# Designing a nanobody against a DUF3263 domain-containing protein

Target, a DUF3263 domain-containing protein from Actinomycetes: MEHIPAPRDGDEPAPPAAAEPALSEREQQILAFEQKWWKHAGAKEQAIRDTFELSSTRYYQLLNALLDNPAALAHDPVLVGRLRRLRSTRARTRRR

Starting nanobody: QVQLVESGGGLVQAGGSLRLSCAASGRVSDDYAIGWFRQAPGKEREIVGAIRLGLDNPYYADSVRGRVTISRDYAQNTVYLQMNSLKPEDTAVYYCAAYRLSLANSSVDEDSFDYWGQGTQVTVSS

Structure prediction before any mutation:
């Protein structure tokens, strides 16, 4: 048994129209958290522990998976698009 | 390289308004943070406010609470600092600064900023 198809409103119920799952509350909280400013180095990592009870390693693992989720892009295209770009370009920092 | 040039400083009466501009050139994209800092004579340089290019969630320091607004002109690649209700203690050299954001770093700490303008003087007379 499979879950329901892609987000095509008004269409007949086409078999391959499986919708991506909606974002959980935790996932939405992570996206909101990514909009915050931090006053110094280390503040974000402490807030991750305080807010989510996660290690930094686990938090970033979840964030990276979330950024690849099409539902996240649909939820906040500007933020997710920007975070995806930050992830994909930082390995080449020597460009001037 | 990112190059930053501030303009718009000058002499203004207390209670007045002034808009500073930060013209950015080079490879400035939505992946950057732009911050405004100021340094009064004999004092340490301090954050005034910051934006992340591509998001509408500016940071403002408590010392300027409710008196400043940071905005962006995408067409001119320029960031503005609008200052209202100016006070003599706002007298300082104002600097525009920038750094490239990462997933782990979105800080307003001065040490995060890699690129700095030369500064523009704002003098508020009583």
């Amino acid at each position: 048994m499979e879950h329901i198809p892609a987000p095509r409103d008004g269409d007949e119920p086409a078999p391959p129209a499986a919708a991506e799952p909606a974002l959980s509350e935790r996932e939405q909280q992570i996206l909101a958290f990514e909009q915050k400013w931090w006053k110094h180095a280390g503040a974000k990592e402490q807030a991750i522990r305080d807010t989510f009870e996660l290690s930094s390693t686990r938090y970033y693992q979840l964030l990276n998976a979330l950024l690849d989720n099409p539902a996240a892009l649909a939820h906040d295209p500007v933020l997710v698009g920007r975070l995806r770009r930050l992830r994909s370009t930082r390995a080449r920092t020597r460009r001037r | 390289q990112v190059q930053l040039v501030e303009s718009g400083g000058g002499l203004v009466q207390a209670g007045g308004s002034l808009r500073l501009s930060c013209a950015a050139s080079g490879r400035v994209s939505d992946d950057y943070a732009i911050g405004w800092f100021r340094q009064a004579p004999g004092k340490e340089r301090e954050i005034v406010g910051a934006i992340r290019l591509g998001l509408d969630n500016p940071y403002y320091a408590d010392s300027v609470r409710g008196r400043v607004t940071i905005s962006r002109d995408y067409a001119q690649n320029t960031v503005y600092l609008q200052m209202n209700s100016l006070k003599p203690e706002d007298t300082a050299v104002y600097y525009c600064a920038a750094y490239r954001l990462s997933l782990a770093n979105s800080s307003v700490d001065e040490d995060s900023f890699d690129y700095w303008g030369q500064g523009t003087q704002v003098t508020v007379s009583s």

The site spans a target loop, K36 to A41, and helical residues including K44, L63 and the stretch from R82 to T89. The binder's CDR1, CDR2 and CDR3 loops each reach both regions. Numbering is sequential along each chain, not by an antibody scheme.

All structures and outcomes here are computed rather than measured. Each trial modifies the working design, the best so far.

## Trial 1

Does R52K+L101Y+A104S gain or lose affinity compared with the starting design?

Prediction: Neither; affinity is about conserved, and the starting design stays. Binder K52 keeps arginine's hydrogen bond to the target's K36 backbone and its packing on W37, but releases Q35. Binder Y101 covers target L86 as leucine does, and S104 remains peripheral.

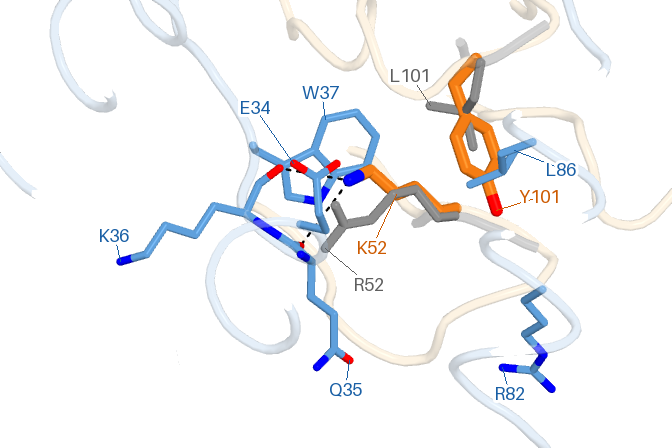
R52K+L101Y, with old side chains gray, new ones orange and target residues, including K36, W37 and L86, blue. The close-ups each come from a single predicted structure, whose polar contacts are dashed; only those that persist from model to model count as bonds in the text.

## Trial 2

Where does V108R land relative to the working design?

Prediction: On par, so it is not kept. Binder R108 still lies against target W37 and K39 and preserves the backbone hydrogen bond with W38, which may explain the tolerance.

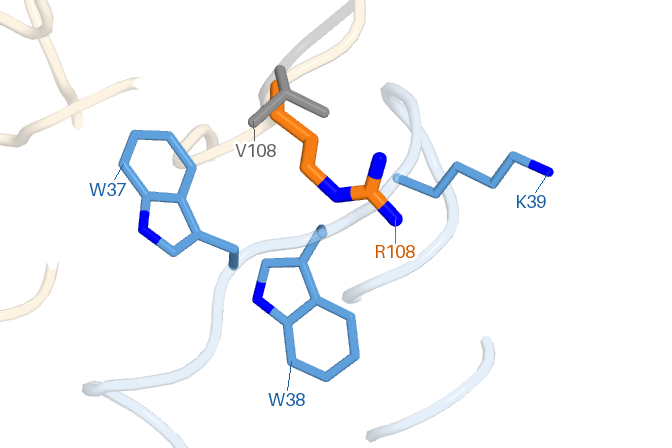
V108R beside target W37, W38 and K39.

## Trial 3

Is the D56Q variant worse at binding than the working design?

Prediction: No, they are comparable, and nothing carries forward. Neither residue at this CDR2 position makes lasting contact with the target.

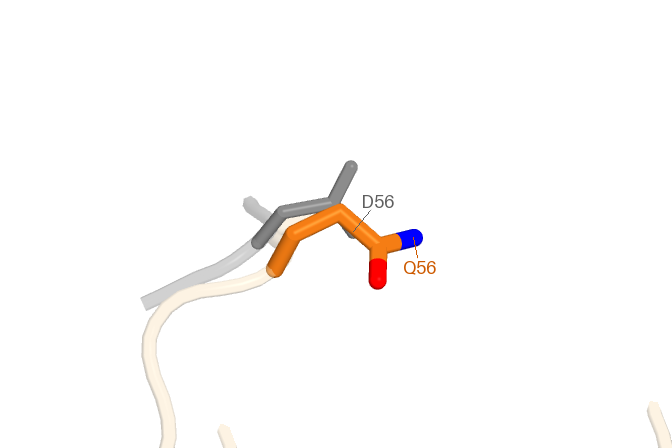
D56Q, with no target residue near enough to draw.

## Trial 4

Is binding diminished in the R52V+P58L variant?

Prediction: Yes, diminished, and the pair is dropped. Binder V52 touches target W37 and R82, but its nonpolar side chain cannot hydrogen-bond to the Q35 and K36 backbones. Binder L58 only grazes target W37, and neighbouring N57 loses its bond to that residue. Either replacement could contribute.

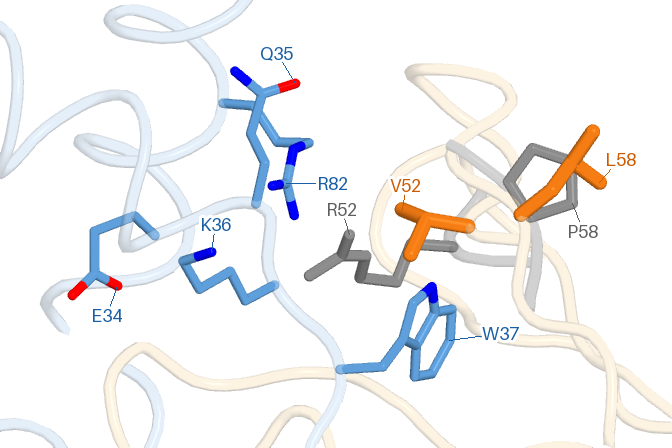
R52V+P58L near target Q35, K36, W37 and R82.

## Trial 5

Does A50N+L53I+Y59D strengthen, weaken or preserve binding?

Prediction: Weakens it greatly, by this estimate, and the set is discarded. No reliable pose emerges, so the new contacts are unknown. Binder L53 is peripheral beforehand, whereas A50 and Y59 rest on target W37; polar replacements may suit that aromatic ring poorly.

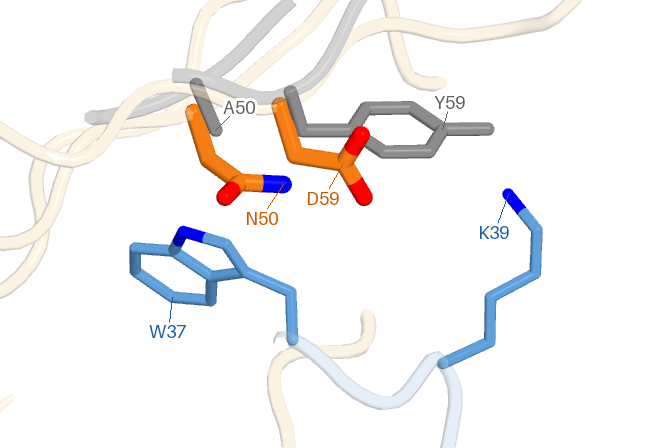
A50N+Y59D with target W37 and K39.

## Trial 6

Does I51T+Y99F+L103Y gain or lose affinity?

Prediction: It loses affinity and is set aside. Binder positions 51 and 99 hardly meet the target, but L103 in CDR3 nestles among target L63, L83, L86 and R87. Tyrosine reaches target L67 while giving up L83, L86 and a backbone hydrogen bond to K44, suggesting that its larger, polar-tipped ring fits poorly.

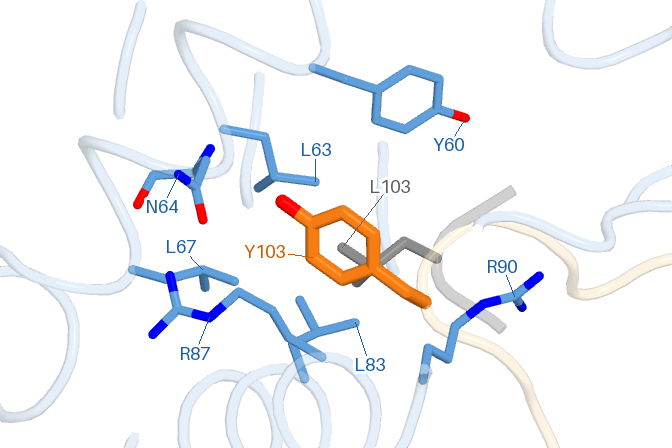
L103Y among target L63, L67, L83 and R87.

## Trial 7

Where does A33L+P58T land relative to the working design?

Prediction: Above it, and both replacements carry forward. Binder L33 in CDR1 offers target W37 a larger hydrophobic surface. Binder T58 takes over the backbone hydrogen bond to that tryptophan from N57, which now packs against it, although binder S106 and S107 lose their bonds to target W38. Better enclosure of the ring may explain the gain, but neither replacement is tested alone.

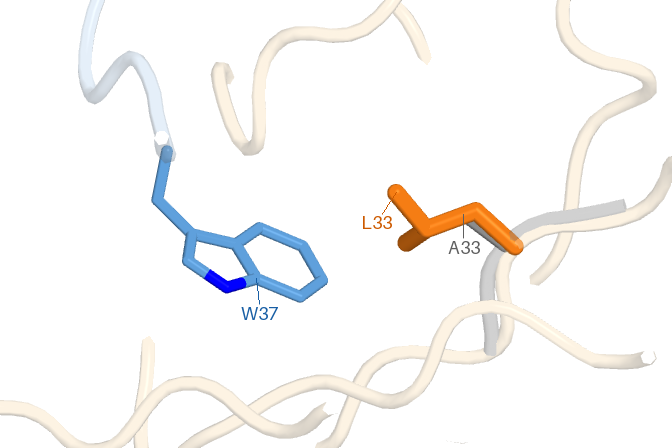
A33L beside target W37.

## Trial 8

Is R52K+T58P+L103F worse at binding than the working design?

Prediction: Yes, far worse, so none is kept. Binder K52 loses the bond to target Q35, and P58 hands the bond with target W37 back to binder N57. Binder F103 adds target Y60 and L67 but leaves L86. These effects cannot be separated.

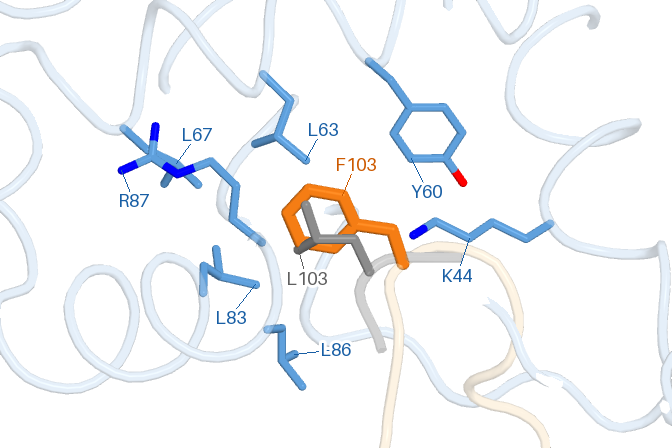
L103F among target Y60, L63, L67 and L86.

## Trial 9

Is binding diminished in the G54L variant?

Prediction: No; it is enhanced, and G54L joins the working design. Glycine at this CDR2 position scarcely reaches the target. Leucine lies against target R82, R85 and L86, and its backbone hydrogen-bonds to R82. It probably benefits from covering the target leucine and the arginines' nonpolar stems.

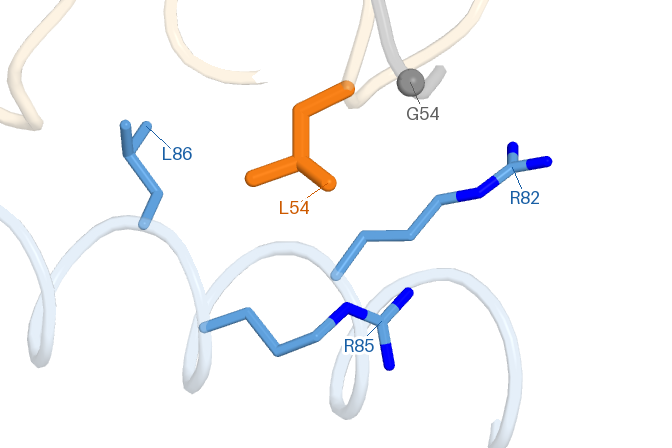
G54L by target R82, R85 and L86, with the old binder laid onto the new pose.

## Trial 10

Does V108R strengthen, weaken or preserve binding in the present working design?

Prediction: Weakens it, by this estimate, so valine stays. Binder R108 keeps its contacts with target W38 and K39 but leaves W37, and binder D109 loses its bond to target A41. The contrast with trial 2 suggests that the surrounding residues matter.

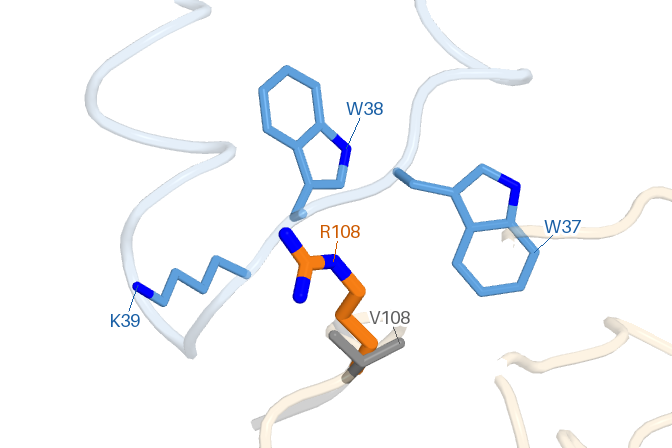
V108R alongside target W37, W38 and K39.

## Trial 11

Does D56Q+S112A gain or lose affinity?

Prediction: Neither; affinity is about conserved, and the working design stands. Binder Q56 now hydrogen-bonds to target R82, and binder D30 gains a salt bridge with target R85, while position 112 in CDR3 stays off the interface. The added contacts bring no evident benefit.

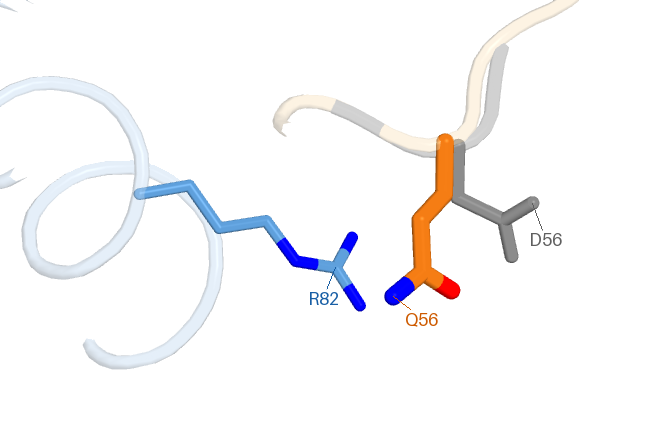
D56Q beside target R82.

## Trial 12

Where does A104P land relative to the working design?

Prediction: Below it, so alanine stays. Binder P104 settles against target Y60, which alanine only brushes, so the contacts do not explain the loss. Proline may restrict the CDR3 backbone unfavorably.

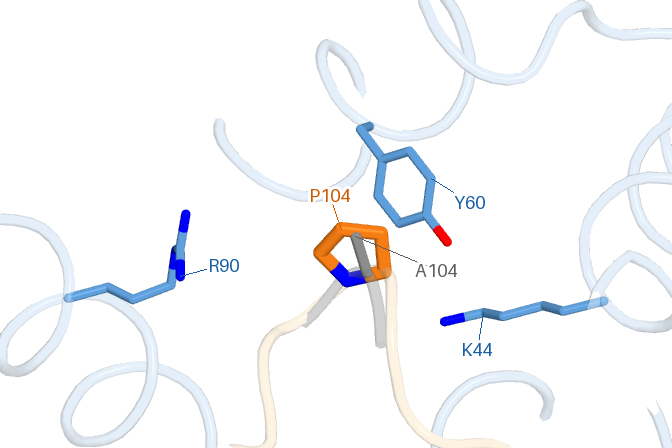
A104P near target K44, Y60 and R90.

## Trial 13

Is L55G+Y59T+D109P worse at binding than the working design?

Prediction: Yes, far worse; it has no dependable pose and is dropped. Beforehand, binder L55 touches target R82, and binder Y59 touches target W37. Both side chains shrink, and proline lacks the amide hydrogen that binder D109 may use to bond with target K39. Any of these could matter.

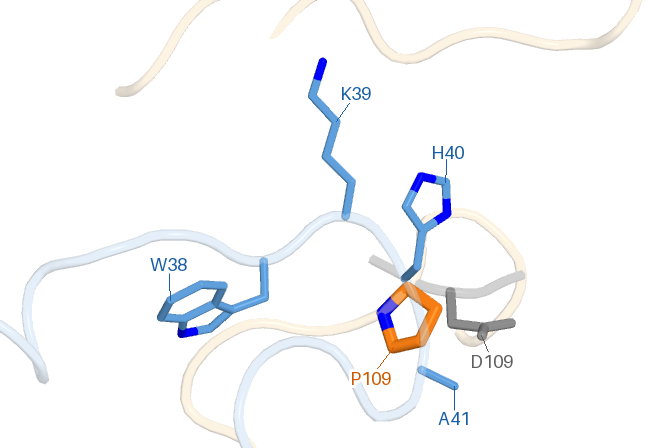
D109P by target K39, H40 and A41.

## Trial 14

Is binding diminished in the R52F variant?

Prediction: Yes, greatly, and arginine stays. Binder F52 touches target W37 and L86 but cannot hydrogen-bond to the K36 backbone. Binder A50 and L54 also lose contact with target W37 and R85, respectively. Together with the lysine and valine trials, this suggests that packing cannot substitute for a long hydrogen-bond donor here.

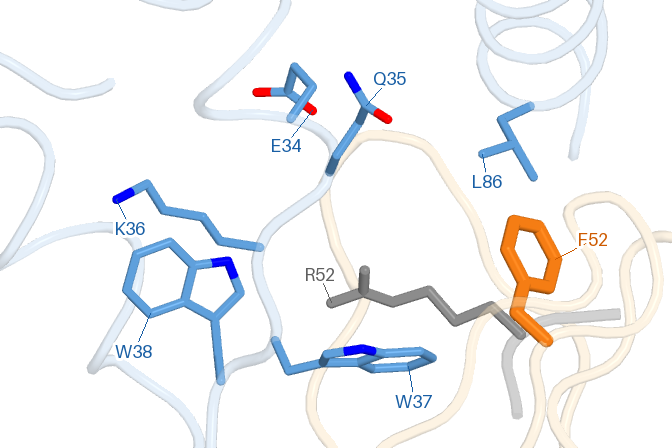
R52F near target K36, W37 and L86.

## Trial 15

Does D56Q+L101Y+V108R strengthen, weaken or preserve binding?

Prediction: Strengthens it, by this estimate, and all three carry forward. Binder Q56 bonds to target R82, binder Y101 covers target L86, and binder R108 keeps hold of target W37 this time. Binder L55 also reaches target L83. Each replacement appears in earlier trials without a gain, so the benefit may depend on their combination or setting.

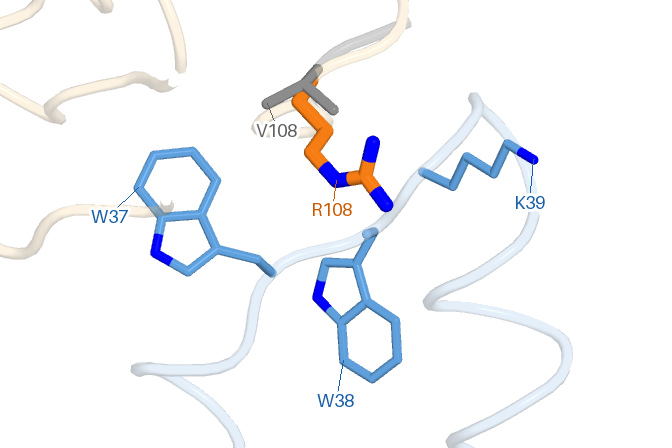
V108R with target W37, W38 and K39.

## Trial 16

Does L33I+N57W gain or lose affinity?

Prediction: It loses a great deal and is discarded. Binder I33 still meets target W37. Binder W57 lies against target E34, Q35 and L79, abandoning asparagine's bond to the Q35 backbone and its packing on W37. Binder Q56 also loses its bond to target R82. The added bulk may disturb CDR2, though L33I could share responsibility.

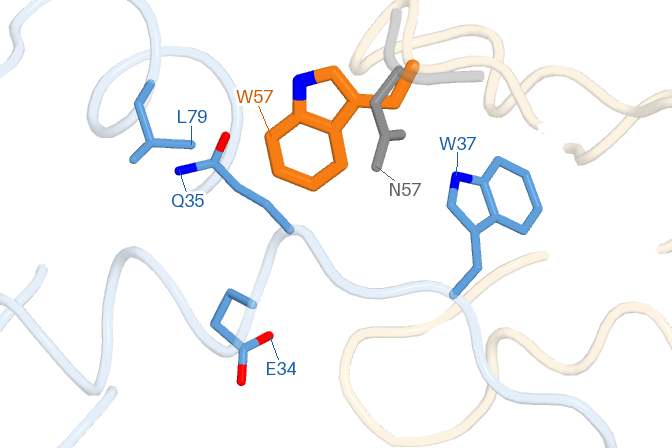
N57W among target E34, Q35, W37 and L79.

## Trial 17

Where does S106H land relative to the working design?

Prediction: Below it, so serine stays. Binder S106 only skims target W37 and W38. Histidine reaches target K44, but binder L103 loses target L63, and binder R100 loses its bond to target T93. The larger side chain may shift CDR3.

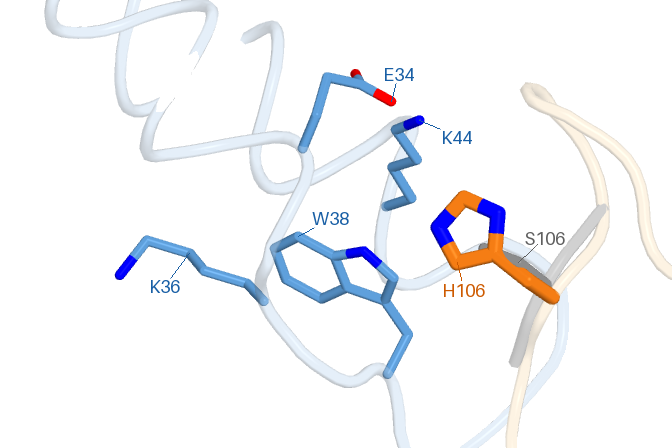
S106H near target K36, W38 and K44.

## What the target wants from a binder

The best design comes from trial 15, carries A33L+G54L+D56Q+P58T+L101Y+V108R, and is predicted to bind far better than the start.

Final sequence: QVQLVESGGGLVQAGGSLRLSCAASGRVSDDYLIGWFRQAPGKEREIVGAIRLLLQNTYYADSVRGRVTISRDYAQNTVYLQMNSLKPEDTAVYYCAAYRYSLANSSRDEDSFDYWGQGTQVTVSS

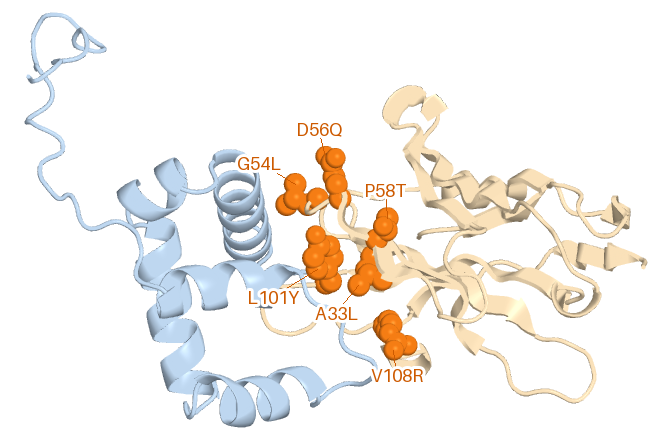
The final complex, with the target pale blue, the binder pale orange and changed side chains as orange spheres.

The predictions favor surrounding target W37 with nonpolar surface from binder L33, A50 and Y59. Hydrogen bonds secure the same target stretch through a long donor at binder position 52, a compact polar N57, and the binder backbone at 58, 108 and 109. Against the target helices, they favor leucines at binder positions 54, 55 and 103, with the clearest evidence at 54. Binder Q56, Y101 and R108 are favored as a set.

The predictions argue against phenylalanine at binder position 52, proline at 104 and histidine at 106. Less certainly, because these come with other replacements, they disfavor aromatic rings at 103, valine at 52, tryptophan at 57 and small polar residues at 59.